The target is a LysR family transcriptional regulator from Pseudomonas sp. v388, possibly a single domain of it.

Target sequence: MSTVSVGGSESRQMPTFLKRVDLAKLIVFMTVFRERNVSTAALRLGVTQPAVSNCLRDLRHDFADDLFLRMQGMMKPTPKAEAIAAALLPGLEILSHAVMSFASPMWCQTLEIPCMERHGVR

Starting antibody Fv, with heavy (H:) and light (L:) chains each numbered sequentially: VH: QVQLQQPGAELVMPGASVKLSCKASGYTFTRYYMHWVKQRPGEGLEWIGEIHPGYEVTNDNQKFKGKATLTVDKSSSTAYMQLSSLTSEDSAVYYCARADPDNYLGNSMDYWGQGTSVTVSS VL: DIQMTQSPSSLSASLGGKVTITCKASQDINGQLAWYQHKPGKGPRLLIHYASTLQPGIPSRFSGSGSGRDYSFSISNLEPVDIATYYCLQDYSDTTFGAGTKLELK

All structures and effects on binding described here were predicted computationally, not measured.

## Step 1: H:E50K/H:N59V/L:S93G

In CDR-H2, H:Glu50 formed a salt bridge with target Arg70, and H:Asn59 hydrogen-bonded to that residue's backbone. L:Ser93, in CDR-L3, grazed Gln72 and Gly73 (unprefixed residues belong to the target). The triple mutant came out level in the prediction and was not kept. H:Lys50 bonded to the Arg70 backbone, H:Val59 packed against Met71 and Gln72, and L:Gly93 made a backbone hydrogen bond with Gly73. These gains may have offset the lost salt bridge.

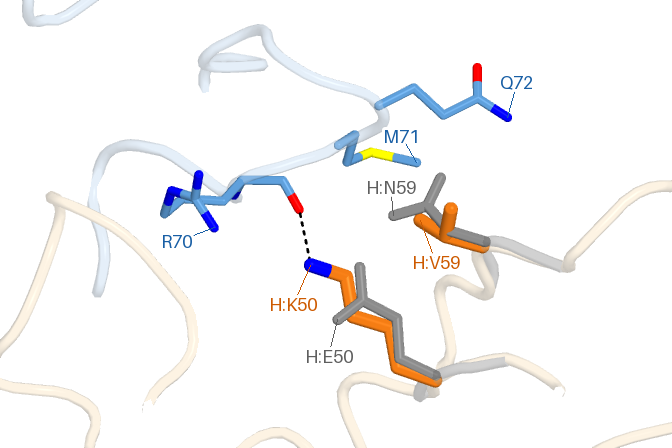
H:N59V and H:E50K near Arg70, Met71 and Gln72, with old side chains in gray, new ones in orange and target residues in blue. The close-ups each come from a single predicted structure, whose polar contacts are dashed; the description keeps to bonds found in a majority of the models.

## Step 2: H:L105W

H:Leu105, in CDR-H3, rested against the helical residues Gln49, Pro50 and Ser53. With tryptophan there, the design came out far behind in the prediction. No reliable binding pose emerged, possibly because a rigid indole could not fit where the smaller leucine had.

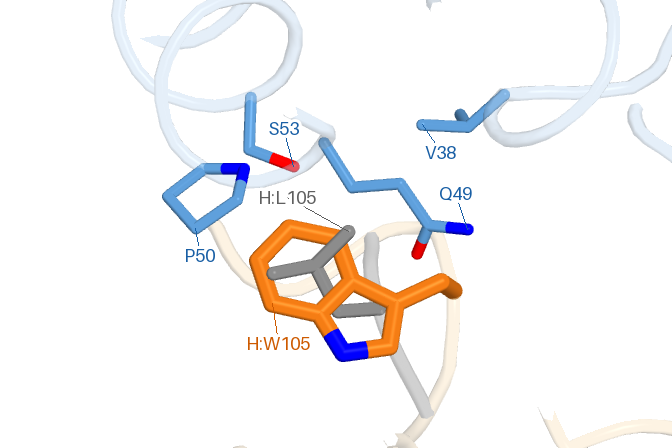
H:L105W with Val38, Gln49, Pro50 and Ser53.

## Step 3: H:Y55D/L:D91A

H:Tyr55, in CDR-H2, hydrogen-bonded to Asp65 and packed on Leu69, Thr78 and Pro79, while L:Asp91 in CDR-L3 paired with Arg70. The prediction put this variant far behind the parent sequence, and its placement on the target was uncertain. Exchanging an aromatic ring for a negative charge near Asp65 could have been costly, as could removing the salt bridge; the two were not separated.

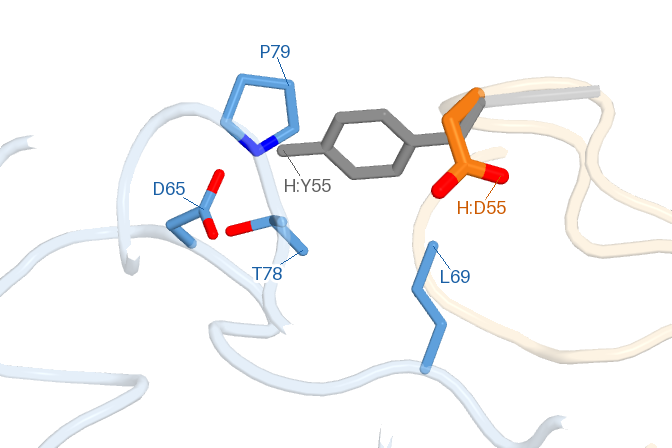
H:Y55D, laid onto the earlier design's pose, with Asp65, Leu69, Thr78 and Pro79.

## Step 4: H:N103G/L:Y50T

H:Asn103 in CDR-H3 had no consistent target contact, whereas L:Tyr50 in CDR-L2 hydrogen-bonded to Gln49 and lay against Pro50. The pair fell far behind in the prediction, without a dependable pose. Threonine probably could not replace the ring's packing on proline, but glycine may also have loosened CDR-H3.

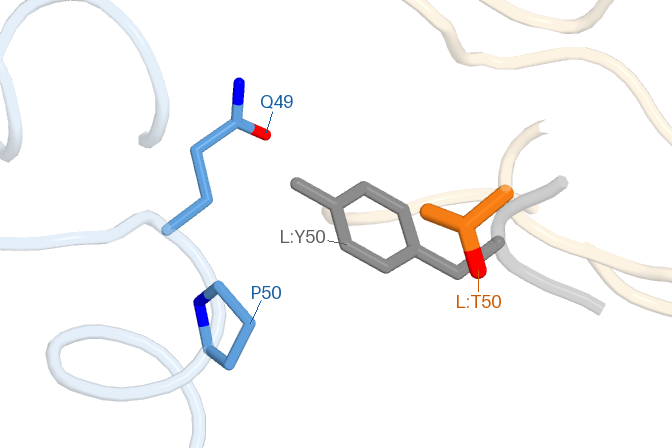
L:Y50T beside Gln49 and Pro50.

## Step 5: L:N30H

L:Asn30, in CDR-L1, made a hydrogen bond to Ser39. Histidine came out ahead in the prediction, and this variant became the parent sequence. The imidazole packed on Ser39 instead, suggesting that a flat ring suited this helix better than a small amide. Elsewhere, H:Tyr55 gained packing on Asp66 and the H:Pro101 backbone bonded to Arg60, while H:Arg31 lost its salt bridge to Asp66.

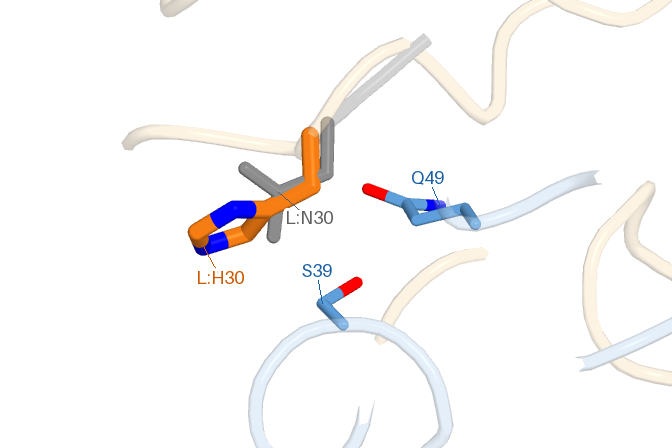
L:N30H near Ser39 and Gln49.

## Step 6: L:Y92W

In the parent sequence, L:Tyr92 of CDR-L3 hydrogen-bonded to Asn37. The tryptophan variant finished behind in the prediction. Its ring packed on Ser39, but the Asn37 bond disappeared, as did H:Tyr55's packing on Asp66. New polar contacts from H:Arg31 to Asp66 and H:Asn107 to Arg70 apparently did not compensate.

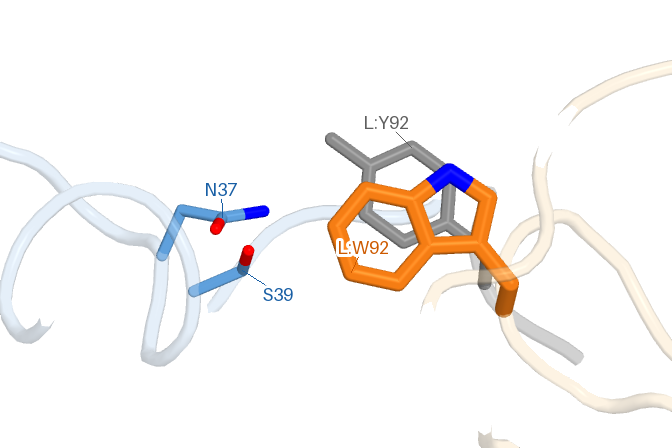
L:Y92W near Asn37 and Ser39.

## Step 7: H:Y104W

H:Tyr104, in CDR-H3, packed against Val38 and Ser53 at this stage. Enlarging it to tryptophan left the design behind in the prediction. Yet the indole kept both contacts and also reached Leu56, Arg60, Phe68, Leu69, Arg70 and Met75. The contacts do not explain the setback, although a larger ring can touch more while fitting less comfortably.

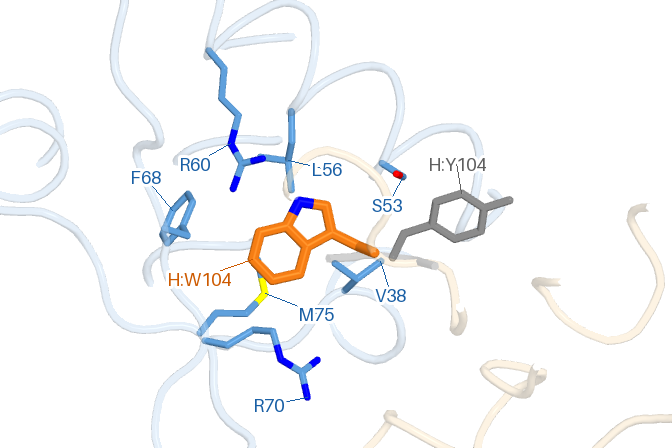
H:Y104W among Val38, Ser53, Leu56, Arg60, Phe68, Arg70 and Met75.

## Step 8: H:Y55K

H:Tyr55 was bonded to Asp65 and packed on Asp66, Leu69 and Thr78. Lysine came out far behind in the prediction, with no well-defined complex. A positive charge might seem apt beside two aspartates, but variants bearing either charge here had now lost the pose, which suggests that the ring's packing mattered more.

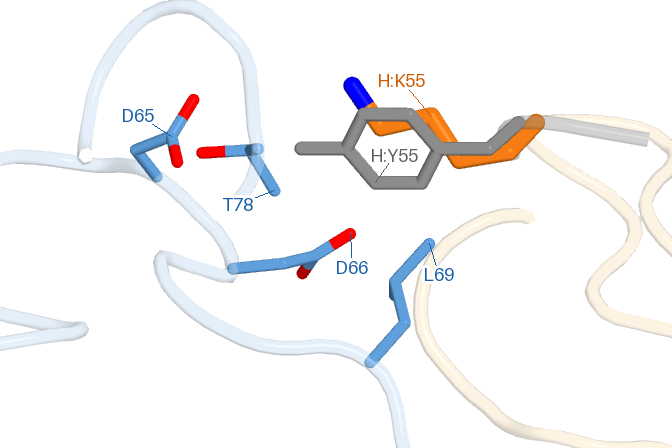
H:Y55K with Asp65, Asp66, Leu69 and Thr78.

## Step 9: H:R31Y

H:Arg31, in CDR-H1, only brushed His61. The tyrosine variant drew level with the parent sequence in the prediction and was set aside. H:Tyr31 hydrogen-bonded to Arg60 and His61, and CDR-H3 gained bonds to His61 and Arg70. Such bonds may merely have replaced those to water.

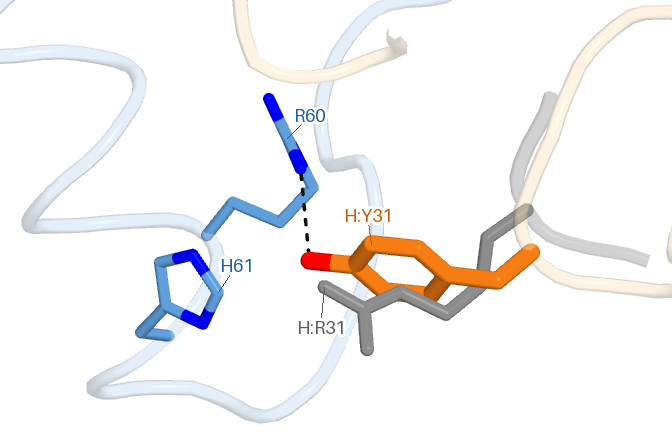
H:R31Y beside Arg60 and His61.

## Step 10: H:P101T

H:Pro101, in CDR-H3, reached Arg60 through a backbone hydrogen bond. Threonine moved the design ahead in the prediction and was carried forward. It kept that bond and added a side-chain bond to Arg60, while neighbouring H:Asp102 gained packing on the same arginine. The likely benefit was a hydroxyl, which proline lacks, within reach of this helical residue.

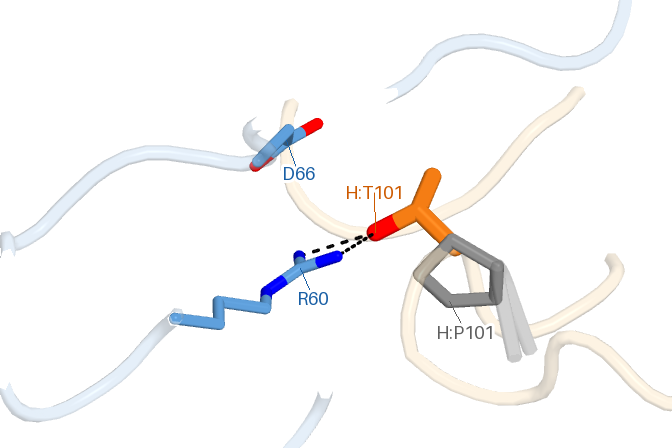
H:P101T near Arg60 and Asp66.

## Step 11: H:Y55W/L:Y92T/L:S93R

H:Tyr55 retained its bond to Asp65 and its packing on Asp66, Leu69 and Thr78. L:Tyr92 now only skimmed Asn37, Ser39, Arg70 and Gly73, and L:Ser93 skimmed Gln72 and Gly73. Together the mutations came out behind in the prediction. H:Trp55 packed on Leu69, Thr78 and Pro79 and bonded to Asp66 instead of Asp65; both light-chain residues remained marginal. The surviving pose fits a preference for a ring at H:55, but the setback cannot be assigned to one mutation.

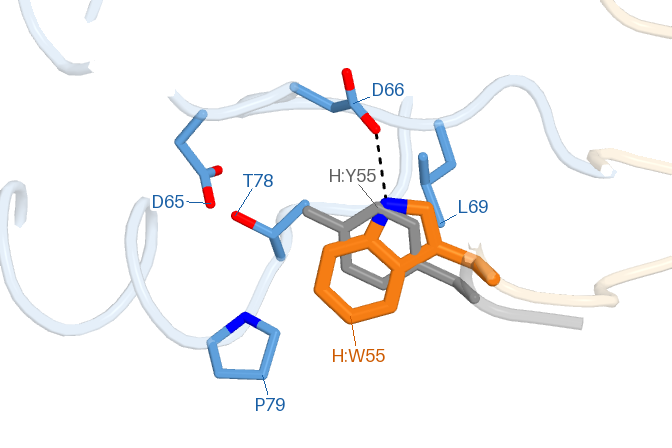
H:Y55W with Asp65, Asp66, Leu69, Thr78 and Pro79.

## Step 12: H:Y33H

H:Tyr33, in CDR-H1, hydrogen-bonded to the backbone of Arg70 in a target strand. Histidine came out neither ahead nor behind in the prediction, so tyrosine stayed. H:His33 gave up the bond and packed on Met71, as did H:Glu50, while H:Trp47 met Gln72. The added packing seems to have balanced the loss.

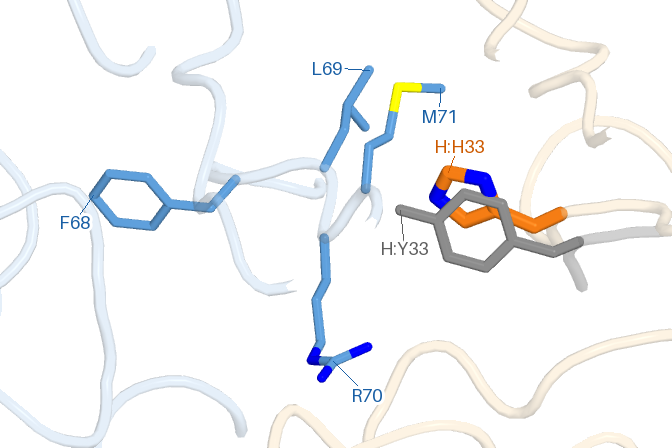
H:Y33H alongside Phe68, Leu69, Arg70 and Met71.

## Step 13: L:H30N

L:His30 packed on Ser39 and made a backbone hydrogen bond to Gln49. Restoring the original asparagine put the design behind in the prediction. L:Asn30 kept the Gln49 bond and again hydrogen-bonded to Ser39, but L:Tyr50 lost its packing on Gln49. As in step 5, ring packing appeared to be worth more than the amide's bond.

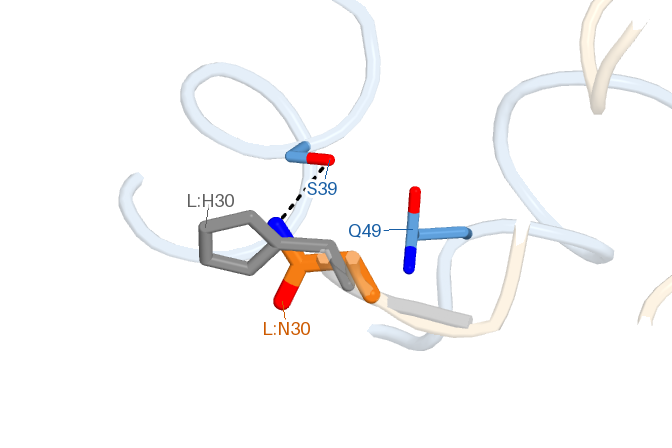
L:H30N near Ser39 and Gln49.

## Step 14: L:Y92L

L:Tyr92 still lay in loose contact with Asn37, Ser39, Arg70 and Gly73. In the prediction, leucine came out behind. It hardly reached Gln72 and Gly73, and adjacent L:Asp91 lost a backbone hydrogen bond to Arg70. Like tryptophan, leucine may have been too hydrophobic for these polar surroundings.

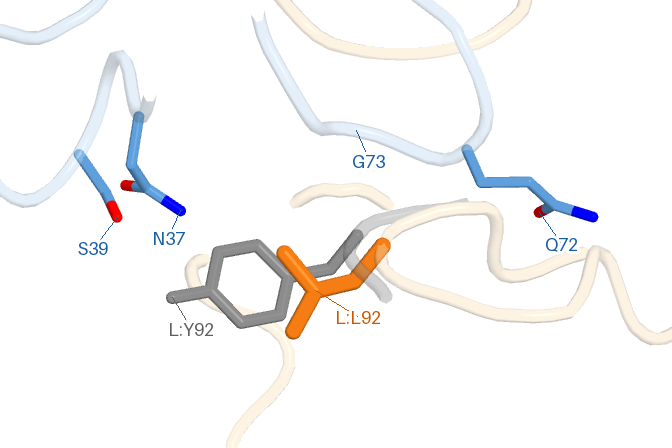
L:Y92L with Asn37, Ser39, Gln72 and Gly73.

## Step 15: H:G106N/L:Y92S

H:Gly106 in CDR-H3 grazed Arg70, and L:Tyr92 had the same light contacts as before. This pair came out ahead in the prediction and became the parent sequence. H:Asn106 had no steady contact, and L:Ser92 only brushed Gly73. H:Arg31 gained a backbone bond to Arg60 and a salt bridge to Asp66, and H:His52 packed on Asp66; H:Thr101 lost its bonds to Arg60, and H:Tyr55 its packing on Asp66. The benefit was probably indirect and cannot be credited to either mutation alone.

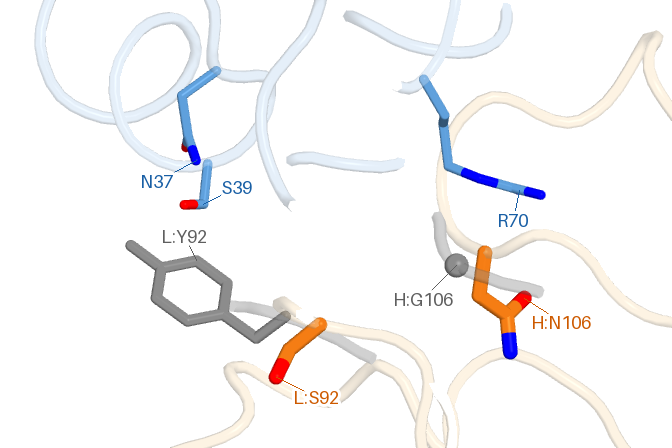
L:Y92S and H:G106N with Asn37, Ser39 and Arg70.

## Step 16: H:G54N/H:N106D/H:S108A

None of H:Gly54 in CDR-H2 or H:Asn106 and H:Ser108 in CDR-H3 touched the target consistently. The triple mutant came out ahead in the prediction and was kept. Of the new residues, only H:Asp106 approached the target, grazing Arg70. H:Tyr55 regained Asp66, H:Val57 packed on Leu69 and H:Asn59 bonded to Gln72, while H:Arg31 lost its recent gains and H:Glu50 its salt bridge to Arg70. Charge complementarity or altered loop shape may have helped, but no mutation was tested singly.

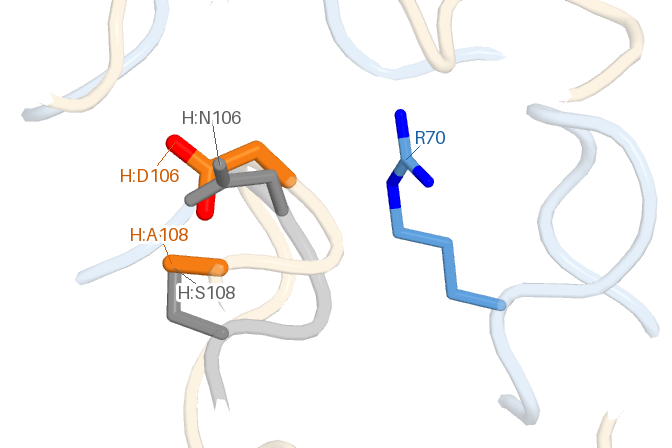
H:N106D and H:S108A near Arg70.

## The resulting design

The best design was that of step 16, carrying H:G54N/H:P101T/H:G106D/H:S108A/L:N30H/L:Y92S. It came out far ahead of the starting antibody in the prediction, with a confidently modelled interface.

Final sequence: VH: QVQLQQPGAELVMPGASVKLSCKASGYTFTRYYMHWVKQRPGEGLEWIGEIHPNYEVTNDNQKFKGKATLTVDKSSSTAYMQLSSLTSEDSAVYYCARADTDNYLDNAMDYWGQGTSVTVSS VL: DIQMTQSPSSLSASLGGKVTITCKASQDIHGQLAWYQHKPGKGPRLLIHYASTLQPGIPSRFSGSGSGRDYSFSISNLEPVDIATYYCLQDSSDTTFGAGTKLELK

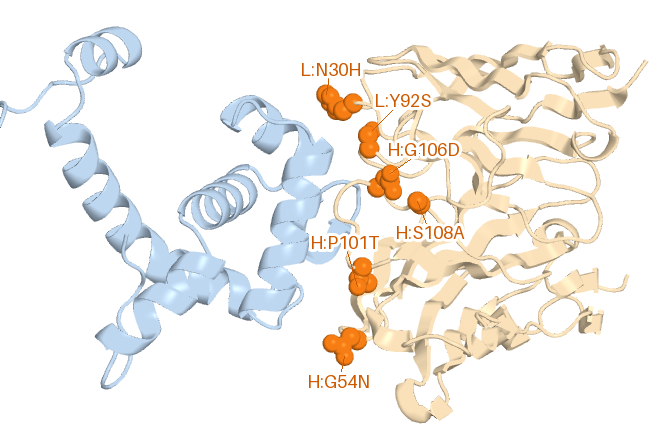
The whole final complex, with the target in pale blue, the binder in pale orange and side chains that differ from the start as orange spheres.

## What the predictions favor

On the target's helices, the predictions favor a CDR-H3 that meets Arg60 with a hydroxyl at H:101 and a carboxylate at H:102. Tyrosine is preferred at H:104, against Ser53, Leu56, Arg57, Phe68 and Met75, and leucine at H:105, against Gln49 and Pro50. Histidine is favored over asparagine at L:30, beside Ser39.

Along the strand and adjoining loops, they favor tyrosine at H:55, bonding to Asp65 and covering Leu69 and Thr78, with H:His52 bonding to Asp66 nearby. L:Asp91, paired with Arg70, and L:Tyr50, on Pro50, seem worth keeping, though each was changed only alongside another mutation. H:31 and H:33 tolerated the alternatives tried, and the salt bridge from H:Glu50 appeared dispensable.

The predictions argue against charged residues at H:55, tryptophan at H:104 or H:105, and tryptophan or leucine at L:92. Extra contacts alone were a poor guide, and some favored combinations changed only residues that scarcely touched the target.